Scientist: The target is a Cupin 2 conserved barrel domain-containing protein from Candidatus Uhrbacteria.
Target sequence: MSTSIPQLQDAERLDLGGYTVYIVSATHARSEGYVELPPGKEMQRHHRSVEERLKQIEGDSVVTVFGNDGEPVVHELPRGAELNIPAVTEHIHANPYGKPSLTHWRFEGDIIDTLEEQRMLAKRLEEERST
Starting antibody Fv, heavy chain (HC) and light chain (LC): VH: QVQLTESGPGLVAPSQSLSITCTVSGFPHSLPMVHWVRQPPGKGLEWLVVIFSDGSAFYNSALKSRLSISKDNSKSQVFLKMNSLQTDDTAMYYCARGFGFGYWGQGTTLTVSS VL: DIELTQSPATLSVTPGDSVSLSCRASQSDEQDLHWYQQKSHESPRLLIKYDNELVSGIPSRFSGSGSGTDFTLSINSVETEDFGMYFCQQEELEPETFGGGTKLEIK

Predicted structure:
């Protein structure tokens, strides 16, 4: 987590099974926020319905992108690096390194259903911890 | 254009297993979050399970020992299995999605009868 | 589990009447309470989500209100197409639960 990013103080925080998503703004037209991956954390393979635009803010990360035939292409994201992931393109975002990773994400389109799913998942994971 | 369609065996004997499928159109590469809900004839709705797009699943604790859910993204299908069927498992089985459920399939009827 | 108790079980009205359907939750948490209509031989239809948010395409005569443990679906000037079953649902706590329903029928 970084206190040098003012947007994070007011952002909606979702704890998603060992990593954190911050939602800064979300509308049917565009959404943006951050993802924080602790050392060694790998997100599940997924895709988004809208082009995802990433910028690496703190630490480093890796995004593996899978083409139409499943061929992986590895993109290393050192601090300051940017990556655009086309819509409906399967990928894995991971932090294989020893320091926390903070990546800005942005969508120019409607991903409200995806964000609502993440909110529900965060709620269910929290319920499991409390019981 | 999101559509959900359930398919299942219709009639099953007691003690056997149910296997039903939800086919989801409009999501060609990865399935969204999907719920299963059932409705006994003339009665209310009972939530069974949810599977998230990442494969995480959460079950109604009263039924958890008898349920399993899985999916195949390449076929756009979600699968529900229920073991040890009894006559009171007779119901319409729906798949649904949304926050509230804005999308429902037409349902598939299961009758458990000897 | 959160139990949802709907009342009345049956409500007999004349088209043009305004009505209120009650849903009471067994415990007070931040409720994600939704309302559905179900007509004979049809799947449920979402009307209201998150207590009071009208779903796109649902007539404005429908509205939701309430908080905590007491929630209400209101229909202002019932039309003939509105007769059927109405269910509430909570998504706040697992397992998600539905109320037993209110049947809205012609008097």
């Amino acid at each position: 987590m970084s206190t040098s990013i003012p947007q994070l103080q007011d952002a909606e925080r979702l704890d998603l099974g060992g990593y954190t998503v911050y939602i800064v703004s979300a509308t049917h037209a565009r959404s943006e926020g951050y993802v924080e991956l602790p050392p060694g954390k790998e997100m599940q393979r997924h895709h988004r319905s809208v082009e995802e635009r990433l910028k690496q803010i703190e630490g480093d990360s890796v995004v593996t992108v899978f083409g139409n035939d499943g061929e992986p292409v590895v993109h290393e994201l050192p601090r300051g690096a940017e990556l655009n992931i086309p819509a409906v393109t399967e990928h894995i975002h991971a932090n294989p390194y020893g320091k926390p990773s903070l990546t800005h994400w942005r969508f120019e389109g409607d991903i409200i259903d995806t964000l609502e799913e993440q909110r529900m998942l965060a709620k269910r994971l929290e319920e499991e911890r409390s019981t | 254009q999101v559509q959900l369609t359930e398919s299942g065996p219709g009639l099953v004997a007691p003690s056997q297993s149910l296997s039903i499928t939800c086919t989801v159109s409009g999501f060609p590469h990865s399935l969204p979050m999907v719920h299963w809900v059932r409705q006994p004839p003339g009665k209310g709705l009972e939530w069974l399970v949810v599977i998230f797009s990442d494969g995480s699943a959460f079950y109604n604790s009263a039924l958890k020992s008898r349920l399993s859910i899985s999916k195949d993204n390449s076929k756009s299908q979600v699968f529900l299995k229920m073991n040890s069927l009894q006559t009171d498992d007779t119901a319409m089985y729906y798949c649904a999605r949304g926050f509230g459920f804005g999308y429902w399939g037409q349902g598939t009827t299961l009758t458990v009868s000897s | 589990d959160i139990e949802l108790t709907q009342s009345p079980a049956t409500l007999s009205v004349t088209p043009g009447d305004s009505v209120s359907l009650s849903c009471r939750a067994s415990q007070s948490d931040e409720q994600d309470l939704h309302w559905y209509q179900q007509k004979s031989h049809e799947s449920p239809r979402l009307l209201i989500k998150y207590d009071n948010e009208l779903v796109s395409g649902i007539p404005s005569r429908f509205s939701g209100s309430g908080s905590g443990t007491d929630f209400t679906l209101s229909i202002n000037s019932v039309e003939t197409e509105d007769f059927g079953m109405y269910f509430c649902q909570q998504e706040e706590l697992e397992p998600e639960t539905f109320g037993g329903g209110t049947k809205l029928e012609i008097k």
Every structure and every binding effect discussed here is computed, not measured, and may be mistaken. Residues are numbered sequentially along each chain. I'll call the best design so far the template. The first edit is HC Phe58 to Tyr, in CDR-H2. Phe58 lies against the target's Leu121, Arg124, Leu125 and Glu128. Does this edit strengthen the binding of the binder to the target?

Colleague: No, binding is predicted to get much weaker, so the template stays as it is. The model gives no reliable pose for the variant, so Tyr58 has no contacts I can describe. Tyr is Phe plus a hydroxyl, and my inference is that this polar group is unwelcome beside the two target leucines.

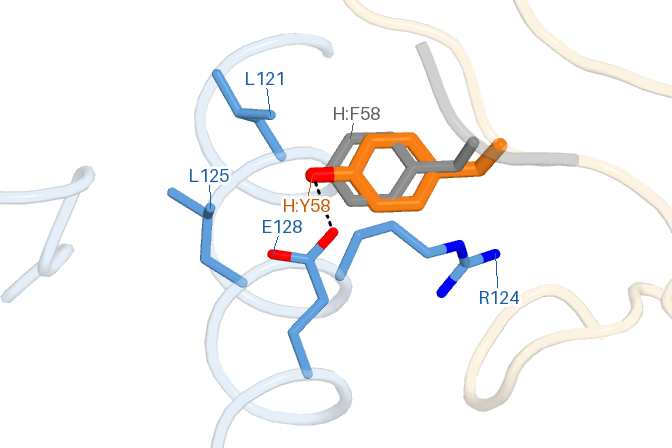
HC Phe58 to Tyr, with the old side chain in gray, the new one in orange and the target's Leu121, Arg124, Leu125 and Glu128 in blue. These views use one predicted model apiece and draw its polar contacts as dashes; only those that persist from model to model count as bonds in the text.

Scientist: Next is HC Leu31 to Asn, in CDR-H1. Leu31 has no steady contact with the target. Should I expect this edit to boost binding?

Colleague: Yes, a boost is predicted, and this variant becomes the template. Asn31 itself only grazes the target's Arg45. The clearer gains are next door: HC Pro28 now rests on target Ser49, and HC Ser30 hydrogen-bonds to target His47 through both its backbone and its side chain. The HC Met33 backbone bond to target Glu117 is lost, as is HC Asp54's contact with target Gln44. A polar side chain probably suits this polar stretch of the target better than an oily one with no oily partner.

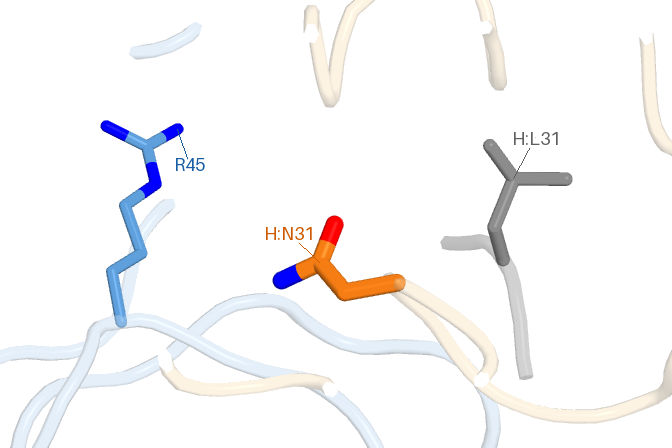
HC Leu31 to Asn, shown with the target's Arg45.

Scientist: Now two edits together: HC His29 to Asn in CDR-H1 and HC Ser53 to Asn in CDR-H2. In the template, His29 hydrogen-bonds to target Asp113, while Ser53 bonds to target Glu117 through both backbone and side chain. Would this variant be a stronger or a weaker candidate for binding the target?

Colleague: Weaker, by prediction, so the template is unchanged. Asn29 loses the bond to Asp113 and makes only glancing contact with the target's His47, Ser49 and Thr114. Asn53 keeps its side-chain bond to Glu117 but not the backbone one, and HC Phe52 no longer rests on Glu117. Lost hydrogen bonds are a plausible cause, but the pair can't be separated here.

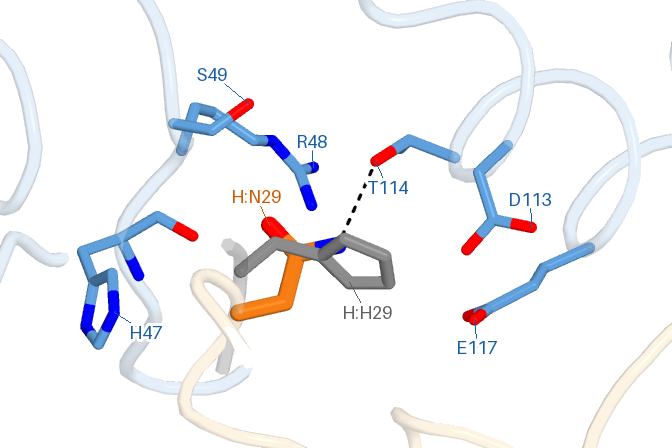
HC His29 to Asn, shown with the target's His47, Arg48, Ser49, Asp113, Thr114 and Glu117.

Scientist: The next pair is HC Phe52 to Tyr in CDR-H2 and LC Glu92 to Asp in CDR-L3. Phe52 packs against target Glu117, Met120 and Leu121. Glu92 forms a salt bridge with target Lys123 and a backbone hydrogen bond to target Arg124. Classify the variant as affinity-enhancing, affinity-reducing, or neutral toward the target.

Colleague: Affinity-reducing, with a large predicted drop; the template stands. The local contacts don't explain it well. Tyr52 keeps its neighbors and adds a hydrogen bond to Arg124, and Asp92 keeps the salt bridge to Lys123. The losses are elsewhere: HC Arg97's salt bridge with target Asp113, HC Ser30's backbone bond to target His47, and LC Glu91's packing on target Met120. Which edit is responsible remains open.

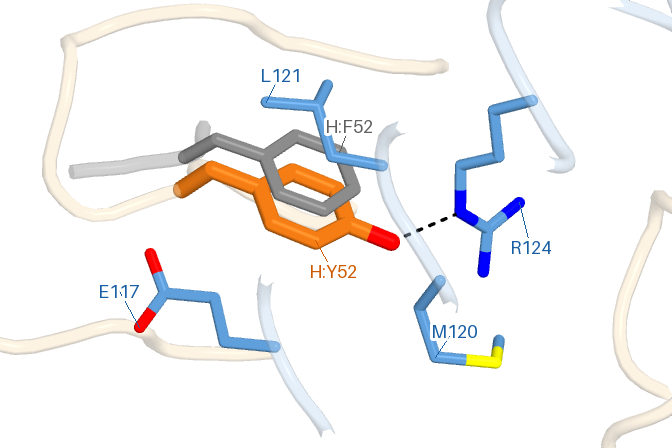
HC Phe52 to Tyr, shown with the target's Glu117, Met120, Leu121 and Arg124.

Scientist: Then HC Pro32 to His in CDR-H1, with HC Ser56 to Ile in CDR-H2. Pro32 has no steady target contact, and Ser56 only brushes target Leu121. Is binding impaired by this pair?

Colleague: Not at all; it's predicted to be enhanced, and this variant becomes the template. His32 packs on target Asp113 and Glu117, and its side chain hydrogen-bonds to Asp113's backbone. Ile56 packs on target Leu121 and Leu125. HC Ser30 also shifts its contacts from His47 toward Arg48 and Ser49. The likely reason is that each new side chain suits its surroundings, polar His beside acidic residues and oily Ile beside leucines, though the gain can't be divided between them.

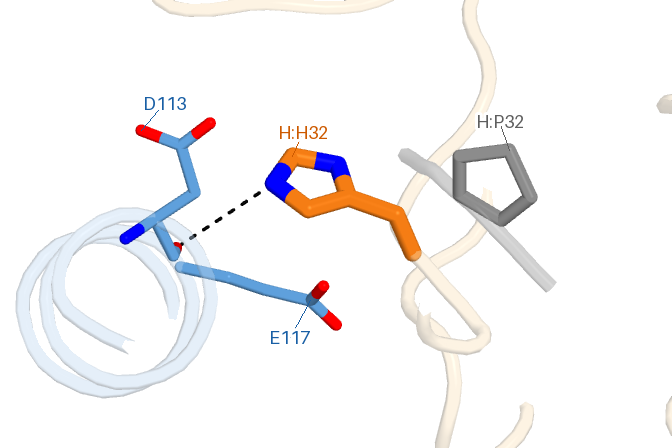
HC Pro32 to His, shown with the target's Asp113 and Glu117.

Scientist: Three edits now: HC Ser30 to Asp in CDR-H1, HC Phe99 to Leu in CDR-H3 and LC Glu91 to Leu in CDR-L3. Ser30 packs on target Arg48 and hydrogen-bonds to Ser49. Phe99 packs on target Glu116, Glu117 and Met120. Glu91 packs on Met120 and has a backbone bond to Arg124. Is the combination harmful or helpful?

Colleague: Harmful, according to the prediction, so the template is kept. Asp30 holds Ser30's contacts and adds a hydrogen bond to target Thr114. Leu99 no longer reaches Glu117. Leu91 merely brushes Met120, and its backbone bond to Arg124 is gone, as is the backbone pairing between HC Asn31 and target His47. The lost bonds may well matter, but no single edit can be blamed.

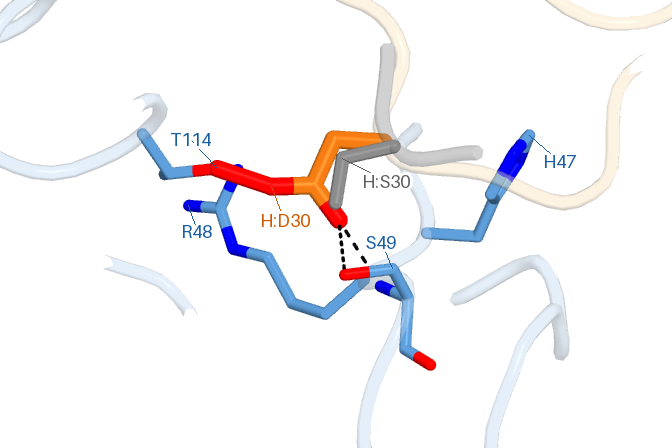
HC Ser30 to Asp, shown with the target's His47, Arg48, Ser49 and Thr114.

Scientist: HC Phe58 comes up again, this time to Ile, together with LC Glu94 to Phe in CDR-L3. Phe58 packs on target Leu121, Arg124 and Leu125; Glu94 only skims Arg124. Does this pair strengthen the binding of the binder to the target?

Colleague: No, binding is predicted to weaken, and the template remains. The whole pose shifts. Ile58 keeps just a light touch on Leu121, while Phe94 packs on Leu121, Arg124 and Glu128. HC Asn31 loses its hydrogen bonds to target His47. Ile is smaller than Phe and has no ring, so it probably fills the space at 58 less well, but Phe94 could equally have driven the shift.

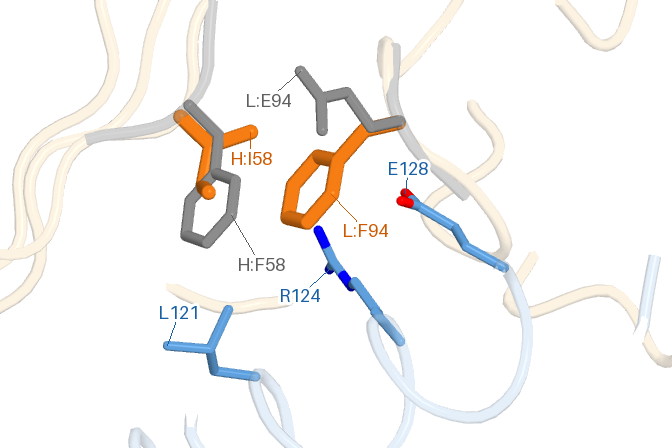
LC Glu94 to Phe and HC Phe58 to Ile, with the old binder laid onto the new pose and the target's Leu121, Arg124 and Glu128 drawn.

Scientist: Next, HC Met33 to Phe in CDR-H1 and HC Ser53 to Thr in CDR-H2. Met33 packs on target Glu117 and Met120 and has a backbone bond to Glu117. Ser53 bonds to Glu117 through backbone and side chain. Should I expect this pair to boost binding?

Colleague: No, expect a steep decline, if the prediction holds. The template is not replaced. Thr53 reproduces both of Ser53's bonds. Phe33 still packs on Glu117 and Met120 but loses the backbone bond to Glu117. A bulkier, stiffer side chain at 33 may disturb that bond, although the two edits were not tested apart.

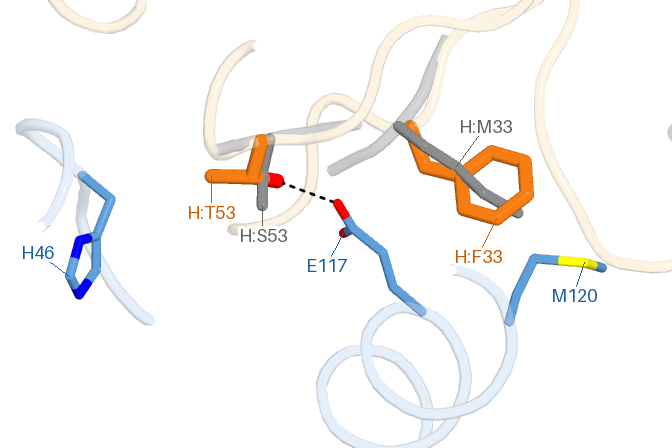
HC Met33 to Phe and HC Ser53 to Thr, shown with the target's His46, Glu117 and Met120.

Scientist: HC Ser53 to Thr returns, now with HC Phe99 to Gly in CDR-H3 and LC Glu92 to Gln in CDR-L3. Ser53 has its two bonds to target Glu117, and Phe99 packs on Glu116, Glu117 and Met120. Glu92 has a salt bridge with Lys123 but sits near the like-charged Glu127. Would this variant be a stronger or a weaker candidate for binding the target?

Colleague: Stronger, by prediction, and it becomes the template. Thr53 keeps both bonds to Glu117. Gly99 hardly meets Met120, yet HC Arg97 regains its salt bridge with target Asp113. Gln92 packs on Lys123 and hydrogen-bonds to it. HC His32 loses its bond to Asp113's backbone. One plausible factor is that neutral Gln92 avoids repulsion from Glu127, but the three edits share the credit.

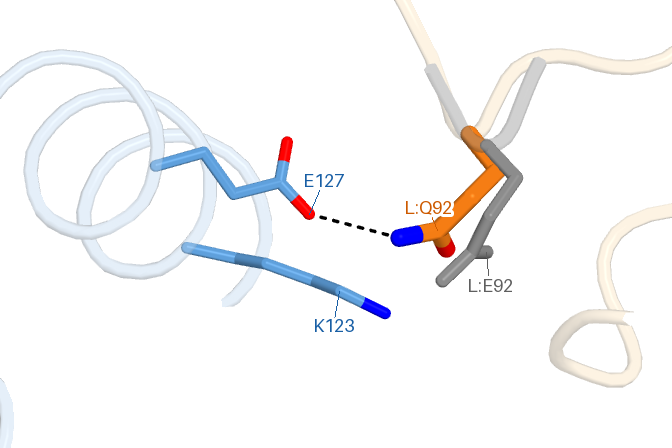
LC Glu92 to Gln, shown with the target's Lys123 and Glu127.

Scientist: Another three: HC Asn31 to Thr in CDR-H1, HC Ile56 to Phe in CDR-H2 and LC Glu94 to Trp in CDR-L3. Asn31 packs on target His46 and His47 and has several hydrogen bonds to His47. Ile56 packs on Leu121 and Leu125, and Glu94 forms a salt bridge with Arg124. How would you classify this variant: affinity-enhancing, affinity-reducing, or neutral toward the target?

Colleague: Affinity-reducing, and strongly so in the prediction; the template holds. No trustworthy pose emerges, so there are no new contacts to read. Trp94 cannot supply Glu94's negative charge to Arg124, which may contribute, but the edits at 31 and 56 are just as much in question.

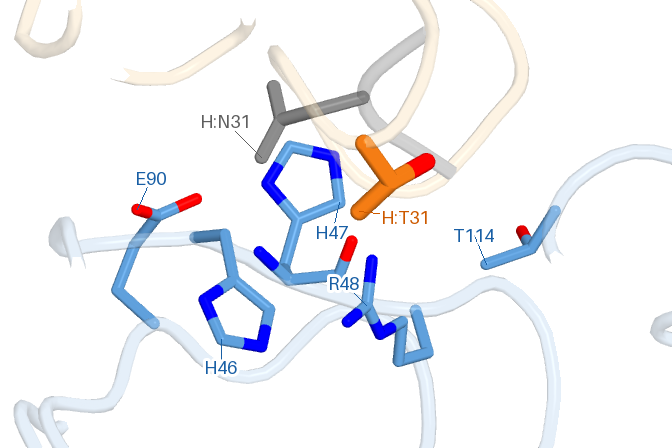
HC Asn31 to Thr, with the variant laid onto the template's pose and the target's His46, His47, Arg48, Glu90 and Thr114 drawn.

Scientist: A single edit: HC His29 to Gln, in CDR-H1. His29 now meets the target through a backbone hydrogen bond to His47. Is binding impaired by this edit?

Colleague: No, it's predicted to be preserved, with no real gain either, so the template stays. Gln29 makes the same backbone bond, and HC His32 picks up a hydrogen bond to target Glu117. Since the contact at 29 comes from the backbone, the side chain probably matters little.

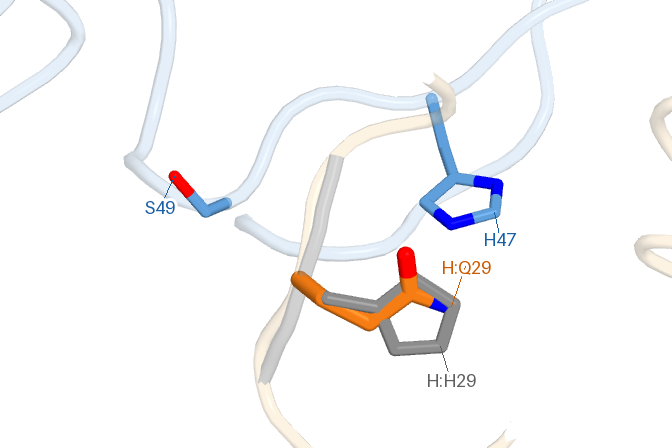
HC His29 to Gln, shown with the target's His47 and Ser49.

Scientist: Now HC Phe27 to Met in CDR-H1, HC Phe58 to Ile in CDR-H2 and LC Glu96 to Ala in CDR-L3. Phe27 packs on target Val88, Phe58 on Leu121, Arg124 and Leu125, and Glu96 has a salt bridge with Arg124. Is this combination harmful or helpful?

Colleague: Harmful, and by a wide margin in the prediction. The template is retained. Again the model settles on no dependable pose. Ala96 cannot form a salt bridge and Ile58 lacks Phe's ring; either could contribute, but the combination doesn't say how much.

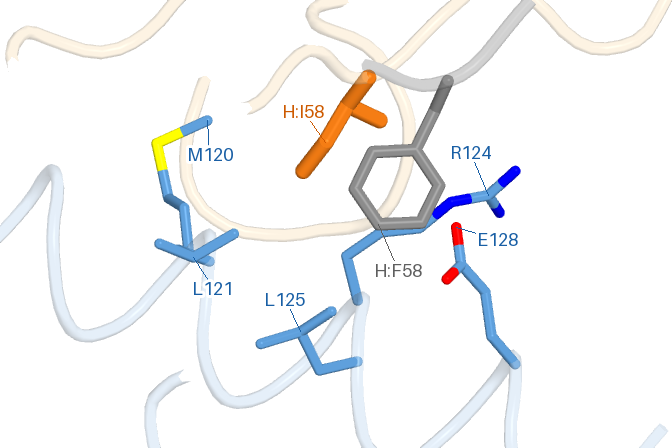
HC Phe58 to Ile, shown with the target's Met120, Leu121, Arg124, Leu125 and Glu128.

Scientist: What about HC Phe27 to Leu alone? Phe27 packs on target Val88. Does it strengthen the binding of the binder to the target?

Colleague: No, binding is predicted to stay about the same, and the template carries on. Leu27 touches Val88 only lightly. HC Ser74 gains contact with target Arg45, while LC Glu94 loses its packing on Arg124. Leu is still oily, which probably suffices at this spot.

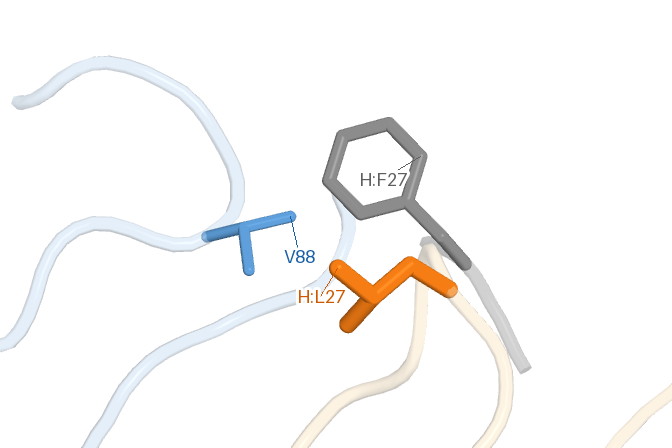
HC Phe27 to Leu, shown with the target's Val88.

Scientist: And LC Leu93 to Ile, in CDR-L3? Leu93 just brushes target Glu127. Should I expect this edit to boost binding?

Colleague: No, expect no change, going by the prediction; the template is the same as before. Ile93 brushes Glu127 just as lightly. The two side chains are alike in size and oiliness, and there is little contact to alter.

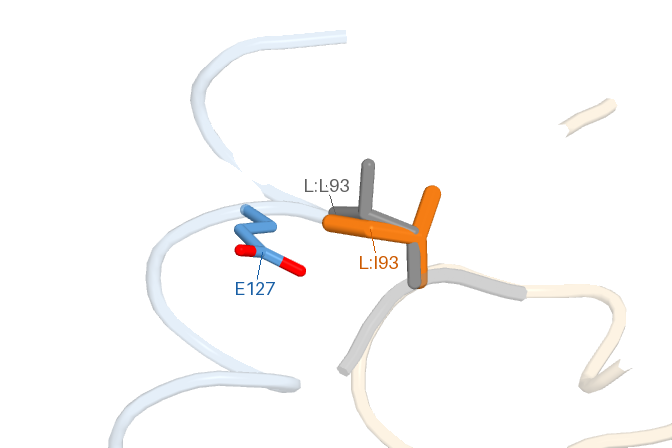
LC Leu93 to Ile, shown with the target's Glu127.

Scientist: Then HC Thr53 to Ala in CDR-H2, with LC Leu93 to Met in CDR-L3. Thr53 bonds to target Glu117 through backbone and side chain, and Leu93 grazes Glu127. Would this variant be a stronger or a weaker candidate for binding the target?

Colleague: Weaker, by prediction, so the template is not replaced. Ala53 keeps the backbone bond to Glu117 but has no hydroxyl for the side-chain one. Met93 grazes Glu127 as before. LC Glu94 also loses its packing on Arg124. The missing side-chain bond is the likeliest reason, though Met93 was not tested alone.

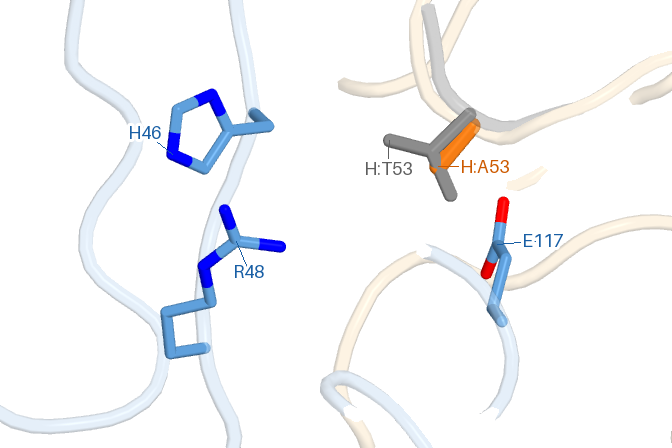
HC Thr53 to Ala, shown with the target's His46, Arg48 and Glu117.

Scientist: Which design is best overall, and what does this target want from a binder?

Colleague: The best is the variant that brought in HC Thr53, HC Gly99 and LC Gln92, on top of HC Asn31, His32 and Ile56. It is predicted to bind far better than the starting design.
Final sequence, HC and LC: VH: QVQLTESGPGLVAPSQSLSITCTVSGFPHSNHMVHWVRQPPGKGLEWLVVIFTDGIAFYNSALKSRLSISKDNSKSQVFLKMNSLQTDDTAMYYCARGGGFGYWGQGTTLTVSS VL: DIELTQSPATLSVTPGDSVSLSCRASQSDEQDLHWYQQKSHESPRLLIKYDNELVSGIPSRFSGSGSGTDFTLSINSVETEDFGMYFCQQEQLEPETFGGGTKLEIK

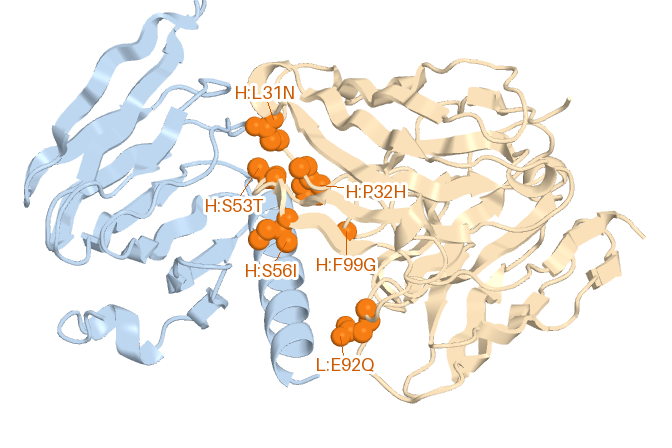
The whole final complex, with the target in pale blue, the binder in pale orange and the side chains that differ from the start as orange spheres.

Colleague: As for the target, the predictions favor an oily patch from CDR-H2 against its Leu121 and Leu125. HC Phe58 looks most demanding: Tyr alone is predicted to cost a great deal, and Ile appears only in losing combinations. HC Phe52 and Ile56 complete the patch. At HC 53 they favor a small hydroxyl side chain, Ser or Thr, that bonds to target Glu117 while the backbone does too; Asn and Ala each lose one of those bonds, in variants that carried a second edit. HC Met33 also seems worth keeping.

Facing the target's 45 to 49 loop, they favor polar CDR-H1 residues, with Asn at HC 31 the best-supported choice because it was tested alone. Opposite target Lys123 and Arg124, they favor acidic or polar light-chain residues: Glu at 94 and 96, Gln at 92. Oily or aromatic replacements at 94, and Ala at 96, appear only in losing combinations, so caution there is sensible but not proven. HC 27, HC 29 and LC 93 tolerate at least one conservative swap, so they offer little leverage.